# Fitting a minibinder to a bacterial Imm33-like protein

This site on a bacterial Imm33-like domain-containing protein mixes aromatic and aliphatic side chains with acidic and hydroxyl groups. A binder has to cover the greasy parts without stranding the polar ones, which give up water when they are buried. The candidate here is a 70-residue minibinder. All structures and binding effects below come from computation, and none has been measured.

Target sequence: MTNQQRLVDAQQKICEDYGAPYVLCDMNLKVGIARNVRTGMVPINGLRVAIEGGTCGWYIWAGEDWSDDENFFVPLHAGHLEEWAPIVLPYLGLAPGWRFLLTDSYRDVWHDETLVL

Starting binder: NRRISPGMTMSSWLRLLLPVLGIHLGIEEPAAKRRHAALTRKAERVTTEAEFEAVYEEIKAFVRDFRASQ

In silico complex, binder last:
Amino acid sequence: MTNQQRLVDAQQKICEDYGAPYVLCDMNLKVGIARNVRTGMVPINGLRVAIEGGTCGWYIWAGEDWSDDENFFVPLHAGHLEEWAPIVLPYLGLAPGWRFLLTDSYRDVWHDETLVL
Amino acid sequence: NRRISPGMTMSSWLRLLLPVLGIHLGIEEPAAKRRHAALTRKAERVTTEAEFEAVYEEIKAFVRDFRASQ
């Protein structure tokens, strides 16, 4: 079994556990990610909007605050998330409309209809 | 019921969603930018659930219209 297949299996398990549809996050597509994810700041937030063009729809940031600066999120190929934020990898199969909030001791996953646009 | 992150108001949620959409959709045209900015200003003033729902419906309409224009 390949490392990619192991990741897909883990993602499908998370989706099953929370009752979310599984939607592949193509690792060649991009996510939006805040640089503060690399600082070790917690919690790690993610939200998924509709897949558009070259993005898989994920937007990921760290901490309880965010910025409305247009440069807060930078594009990153999803395959680089293993380096930037490995904790999020099992959650990337959650369908558009889903969110997560993660620390090393806490996990929350939920559907947010306001993301279904 | 919508689930909002702890410590986040309805206004602050919309103020996260709107920049995400701006980046996600690649809004570059001046008229679309003006409409997005106007929605951002409305989001700043939201204090009630009714106001939240009204602005959210406008956001949905904006996204629909933007996609149709592409």
């Amino acid at each position: 079994m390949t490392n990619q297949q192991r990741l897909v299996d883990a993602q499908q398990k998370i989706c099953e556990d929370y009752g979310a549809p599984y939607v592949l996050c193509d690792m060649n597509l991009k996510v939006g990610i805040a640089r503060n994810v690399r600082t070790g700041m917690v919690p790690i937030n993610g939200l998924r909007v509709a897949i558009e063009g070259g993005t898989c729809g994920w937007y990921i940031w760290a901490g309880e605050d965010w910025s409305d600066d247009e440069n807060f999120f930078v594009p990153l190929h999803a395959g680089h998330l293993e380096e930037w934020a490995p904790i999020v990898l099992p959650y990337l199969g959650l369908a558009p409309g889903w969110r997560f909030l993660l620390t090393d001791s806490y996990r929350d996953v939920w559907h947010d209809e306001t993301l279904v646009l | 019921n919508r689930r909002i992150s702890p410590g986040m108001t309805m206004s602050s949620w919309l103020r996260l969603l709107l920049p995400v959409l701006g980046i996600h959709l690649g809004i570059e045209e001046p008229a679309a930018k003006r409409r997005h900015a106007a929605l951002t200003r409305k989001a700043e003033r939201v204090t009630t659930e009714a106001e939240f729902e009204a602005v959210y419906e406008e956001i949905k309409a904006f996204v629909r219209d933007f996609r149709a224009s592409q």

Changes are always in the binder. Each mutant is built on, and compared with, the best design so far, called the incumbent.

## The N-terminal loop and the target's tail

P6Y, in the binder's N-terminal loop, is predicted to leave binding about the same. The proline has no lasting contact with the target, and the tyrosine only grazes target E64 and L101, probably burying too little to matter. The starting design stays the incumbent.

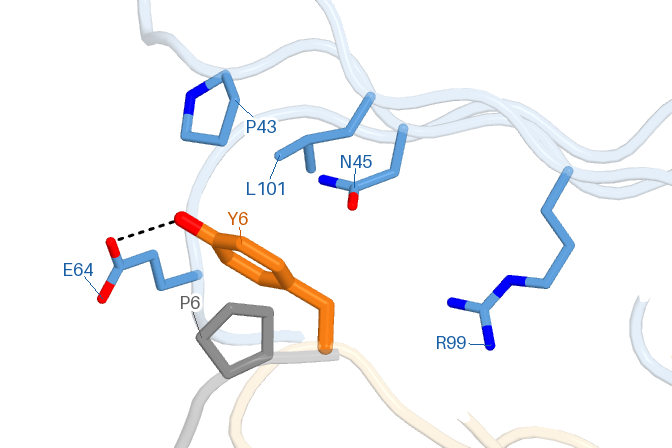
P6Y near target E64, R99 and L101, with the old side chain in gray, the new one in orange and target residues in blue. Each close-up shows one of several predicted models, with close polar atoms joined by dashes; the text goes by what most predictions agree on, which may be fewer bonds.

Combining L17K in helix 1 with V63I in helix 3 is predicted to diminish binding sharply, and the pair is dropped. Binder L17 rests against L117 at the end of the target's tail, which binder V63 also brushes. The mutant has no reliable pose to inspect. A charge beside that leucine is a plausible problem, but the isoleucine could share the blame.

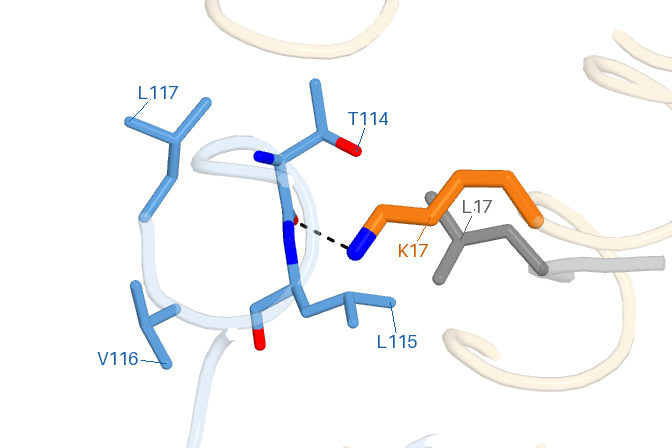
L17K beside target T114, L115, V116 and L117.

## The stretch from target R99 to L117

W13Y, in helix 1, is predicted to boost binding. The tryptophan lies against target L47, R99, D112 and L115 and hydrogen-bonds to T114. Tyrosine gives up that packing but hydrogen-bonds to both D112 and T114, so its hydroxyl may suit this polar spot better than the larger indole. Binder R2 also gains backbone hydrogen bonds with target W110 and H111. This mutant becomes the incumbent.

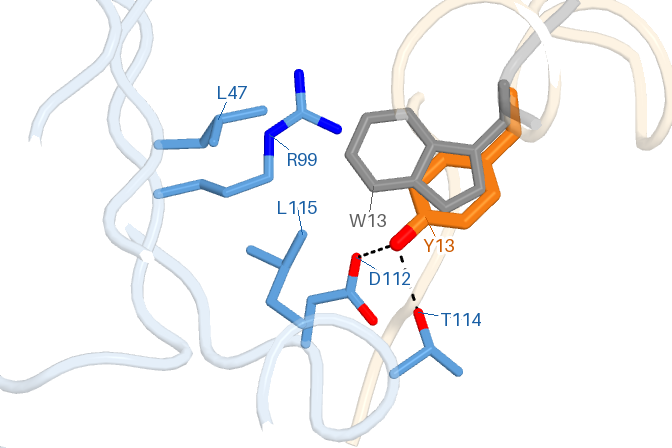
W13Y among target L47, R99, D112, T114 and L115.

The mutant carrying Y13R and I59N is predicted to bind more weakly. The binder adopts a different pose, in which R13 leaves target D112 and T114 for a salt bridge with D108, a backbone hydrogen bond with R99 and contact with W110. In helix 3, binder position 59 trades a faint touch on target L117 for one on T114. Losing the tyrosine's hydrogen bonds may hurt, though the two changes cannot be separated. Neither is kept.

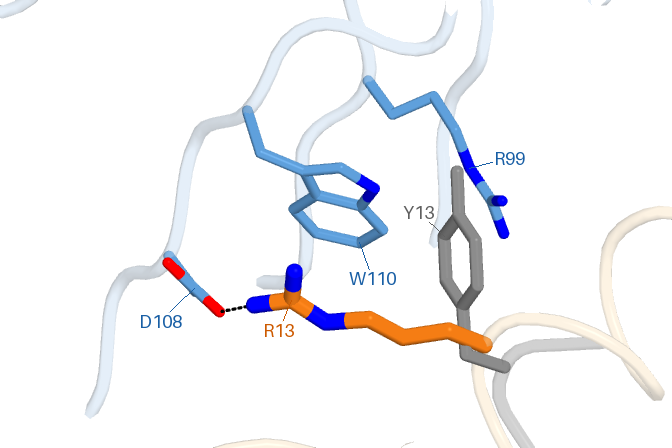
Y13R near target R99, D108 and W110, with the old binder laid onto the new pose.

P6Y, now on the Y13 background, is predicted to diminish binding. Unlike the proline, the ring settles against target L101 and W110, but binder R2 loses its salt bridge to D108 and its hold on W110. The new contact seems to come at the expense of existing ones, and the incumbent stands.

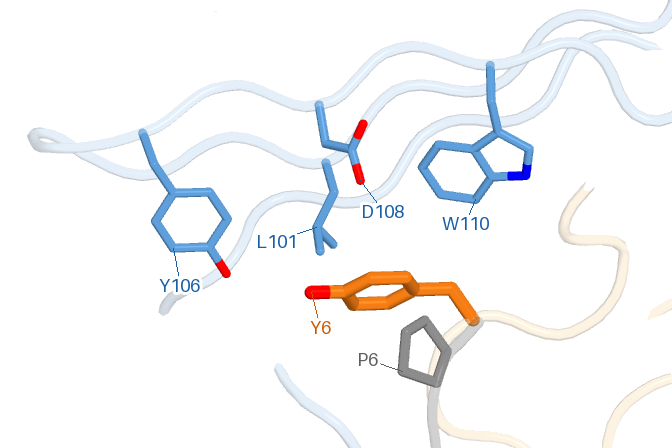
P6Y by target L101, Y106, D108 and W110, with the old binder laid onto the new pose.

S12A with Y56L makes little predicted difference to binding. In helix 1, alanine touches target W66 just as serine does. In helix 3, leucine keeps the tyrosine's contact with target T114, but loses the hydrogen bond to its backbone and the contact with L117. New contacts from binder R3 and S5 may compensate. The pair is not carried forward.

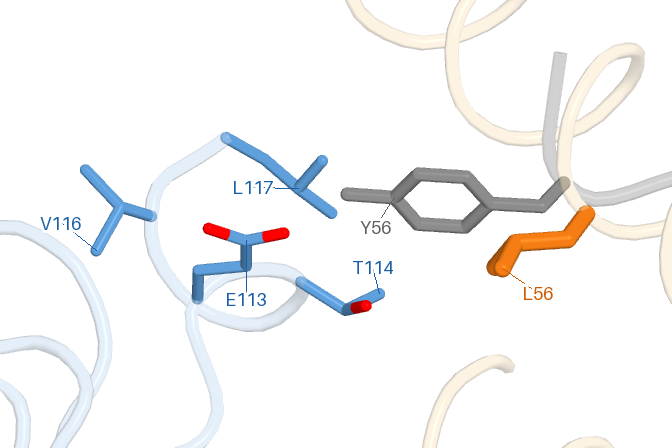
Y56L next to target E113, T114, V116 and L117.

## Helix 1 along target W66

With L16M, predicted binding is essentially unchanged, so leucine stays. Both side chains sit against target L47, W61 and W66, and methionine also reaches R99, while binder M8 and S12 slip off W66. This hydrophobic patch appears to accept either flexible or branched side chains of about this size.

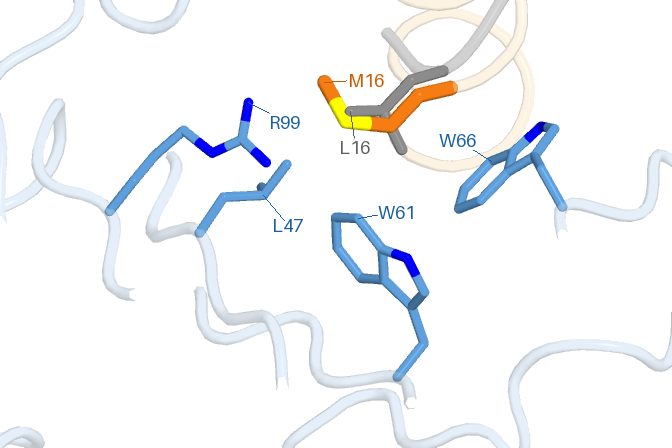
L16M against target L47, W61, W66 and R99.

R15Q together with V20A is predicted to bind much more weakly and is discarded. Binder R15 has a backbone hydrogen bond with target W66, whereas glutamine only skims that residue. Alanine at 20 still meets target Y59 and F73, but offers their rings less nonpolar surface than valine. Binder P19 also loses contact with target D68. Either change, or both, could be responsible.

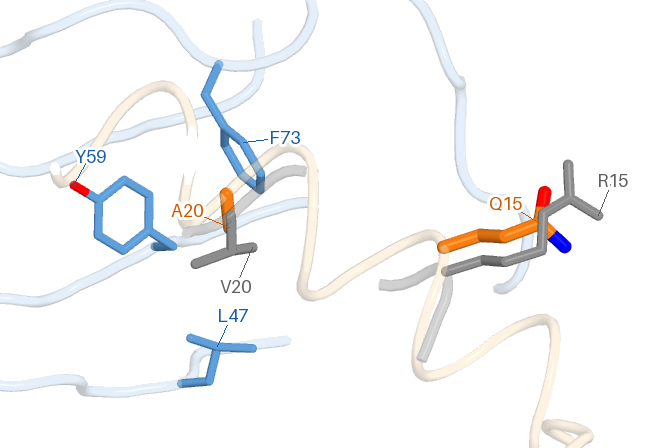
V20A and R15Q, with target L47, Y59 and F73 drawn.

For S12Q, the prediction is no real change in binding, and serine is retained. Its contact with target W66 becomes a marginal one with glutamine, which suggests that this position contributes little.

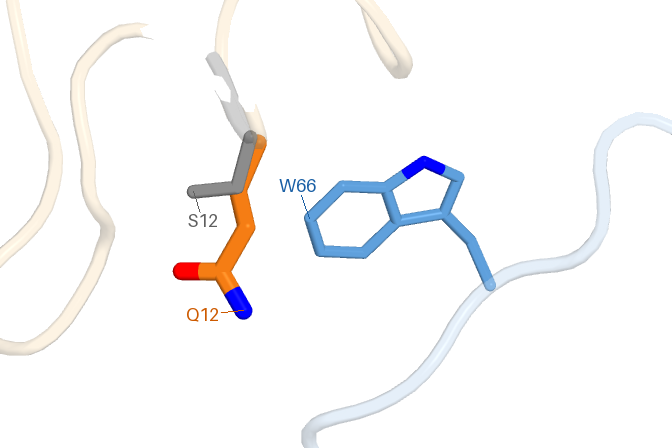
S12Q beside target W66.

## Helix 3 and the rim of the site

I59K plus K60Y, both in helix 3, is predicted to diminish binding severely. In the incumbent, binder I59 just reaches target L117 and K60 lies against it. The mutant cannot be placed with confidence, so any explanation is tentative: the new charge might disturb the binder's helix packing, or the ring might crowd the target's tail. Both changes are dropped.

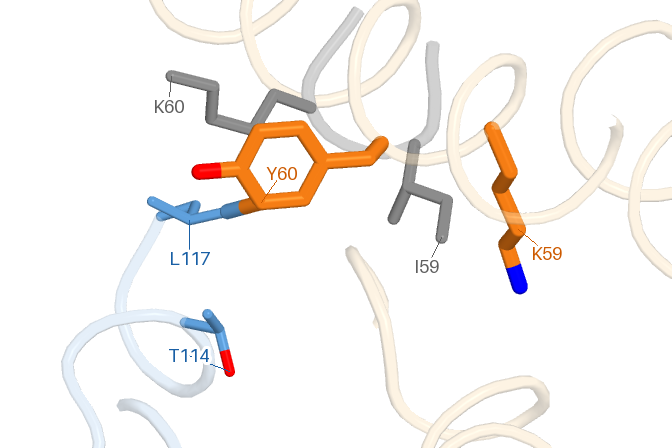
K60Y and I59K near target T114 and L117.

A large loss of binding is predicted for L25V, in helix 1. Leucine and valine each only graze target E52, so the local contacts do not explain it. Farther away, binder R3 replaces R2 at target D108 and W110. Valine's beta branch is less comfortable in a helix, which may affect the binder's shape. Leucine stays.

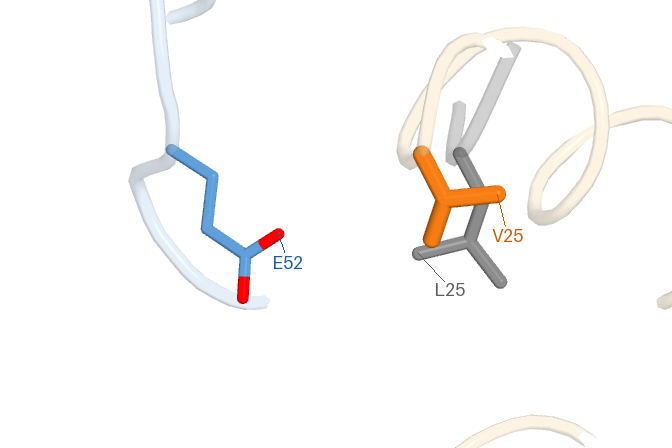
L25V next to target E52.

Pairing P6Y with P19A gives a mutant predicted to bind more tightly. Y6 contacts target L101, where proline has no steady partner, and position 19 shifts from target D68 to W66. Binder R15, L17 and V20 gain contacts with target W66, L117 and L47, respectively, while M8 and S12 leave W66.

Because P6Y alone is unfavorable on this same incumbent, P19A appears to make the difference, at least alongside Y6. Alanine restores a backbone NH that proline lacks, which may let helix 1 seat better. Both changes enter the incumbent.

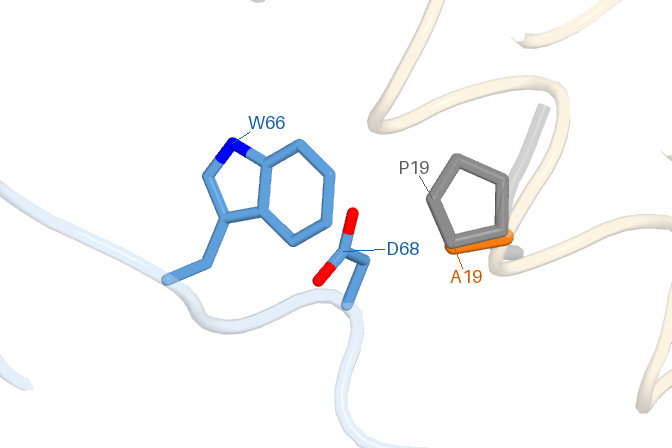
P19A beside target W66 and D68.

## The patch around target V49 and Y59

V20I has no appreciable effect on predicted binding. Binder V20 now nestles among target L47, V49, Y59 and F73, and isoleucine keeps all of these but V49. The extra carbon seems to be tolerated without adding anything, so valine remains.

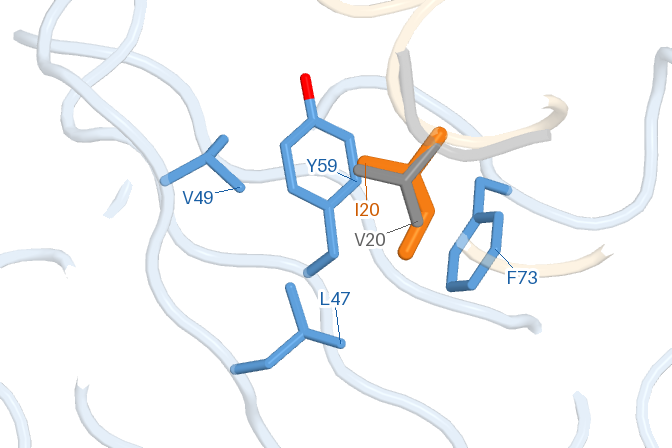
V20I among target L47, V49, Y59 and F73.

The L21R mutant is predicted to bind far more weakly. Arginine preserves the leucine's contact with target L117, adds V49 and hydrogen-bonds to the backbone of L115. However, binder L17 loses target L117, binder V20 loses target F73, and binder E44 comes close to the like-charged target D68. Fitting a charge between hydrophobic residues probably costs more than the hydrogen bond repays. The change is rejected.

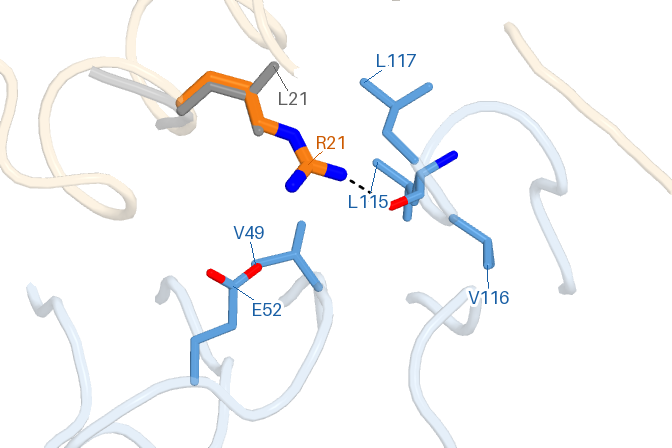
L21R near target V49, E52, L115 and L117.

V20Y is predicted to diminish binding drastically, leaving the incumbent in place. No trustworthy pose emerges. Since valine and isoleucine both fit beside target L47, Y59 and F73, the likeliest reading is that a tyrosine ring is too large for the space.

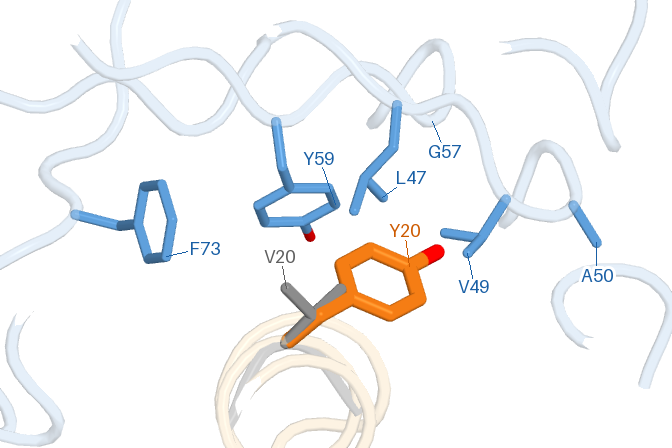
V20Y among target L47, V49, Y59 and F73, with the mutant laid onto the earlier design's pose.

H24N, in helix 1, is predicted to boost binding. Asparagine keeps the histidine's packing against target V49 and Y59 and its hydrogen bonds to Y59 and the A50 backbone. It gives up E52, which binder L25 now contacts, and adds a hydrogen bond to target T55 and a backbone hydrogen bond with Y59. A compact amide that both donates and accepts seems to match these polar groups better than imidazole does. The change is kept.

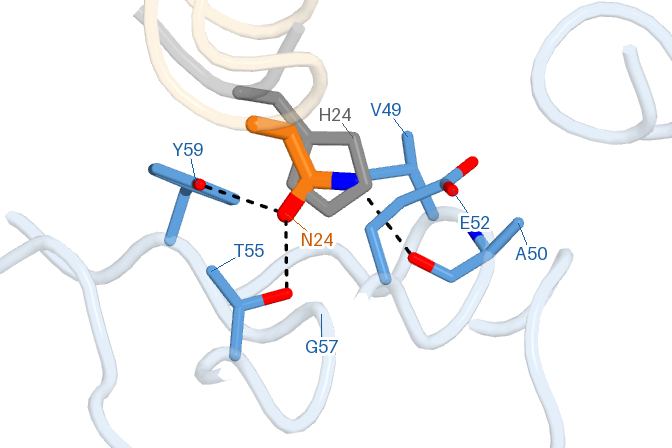
H24N among target V49, A50, E52, T55 and Y59.

## What this target wants from a binder

The best design carries P6Y, W13Y, P19A and H24N. It has a confidently modelled interface and is predicted to bind far more tightly than the starting design.

Final binder: NRRISYGMTMSSYLRLLLAVLGINLGIEEPAAKRRHAALTRKAERVTTEAEFEAVYEEIKAFVRDFRASQ

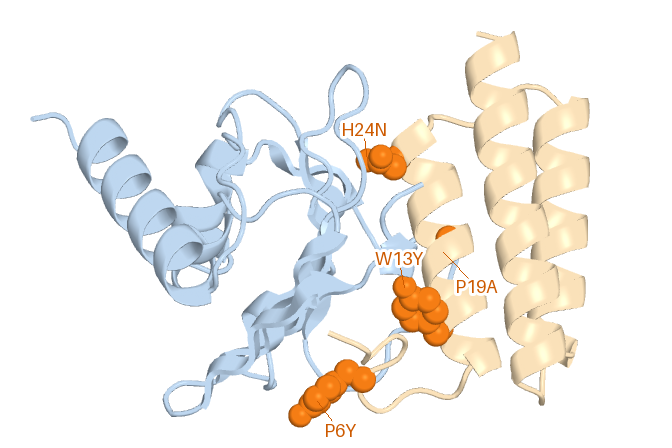
The final complex, with the target in pale blue, the binder in pale orange and side chains that differ from the start as orange spheres.

The predictions favor an uninterrupted helix 1 with medium-sized aliphatic side chains along the target's hydrophobic patch. That means leucine or methionine at binder position 16, against target L47, W61 and W66, and valine or isoleucine at 20, against L47 and Y59. Binder I23 covers target Y59 and F73, while binder L17 and L21 hold target L117.

At the polar spots on either side, the models prefer tyrosine at binder position 13 for target D112 and T114, and asparagine at 24 for target A50, T55 and Y59. They favor alanine at 19 together with tyrosine at 6, but not that tyrosine alone. Binder position 12 is permissive.

Helix 3 lines the target's tail through binder Y56, K60, V63 and R67. Binder R67 and R15 form salt bridges with target E52 and D68, respectively, though neither arginine is tested alone.

The predictions argue against a large ring at binder position 20, arginine at 21 and valine at 25. New charges near target L117 also look risky, although the evidence at binder positions 17 and 59 comes only from paired changes.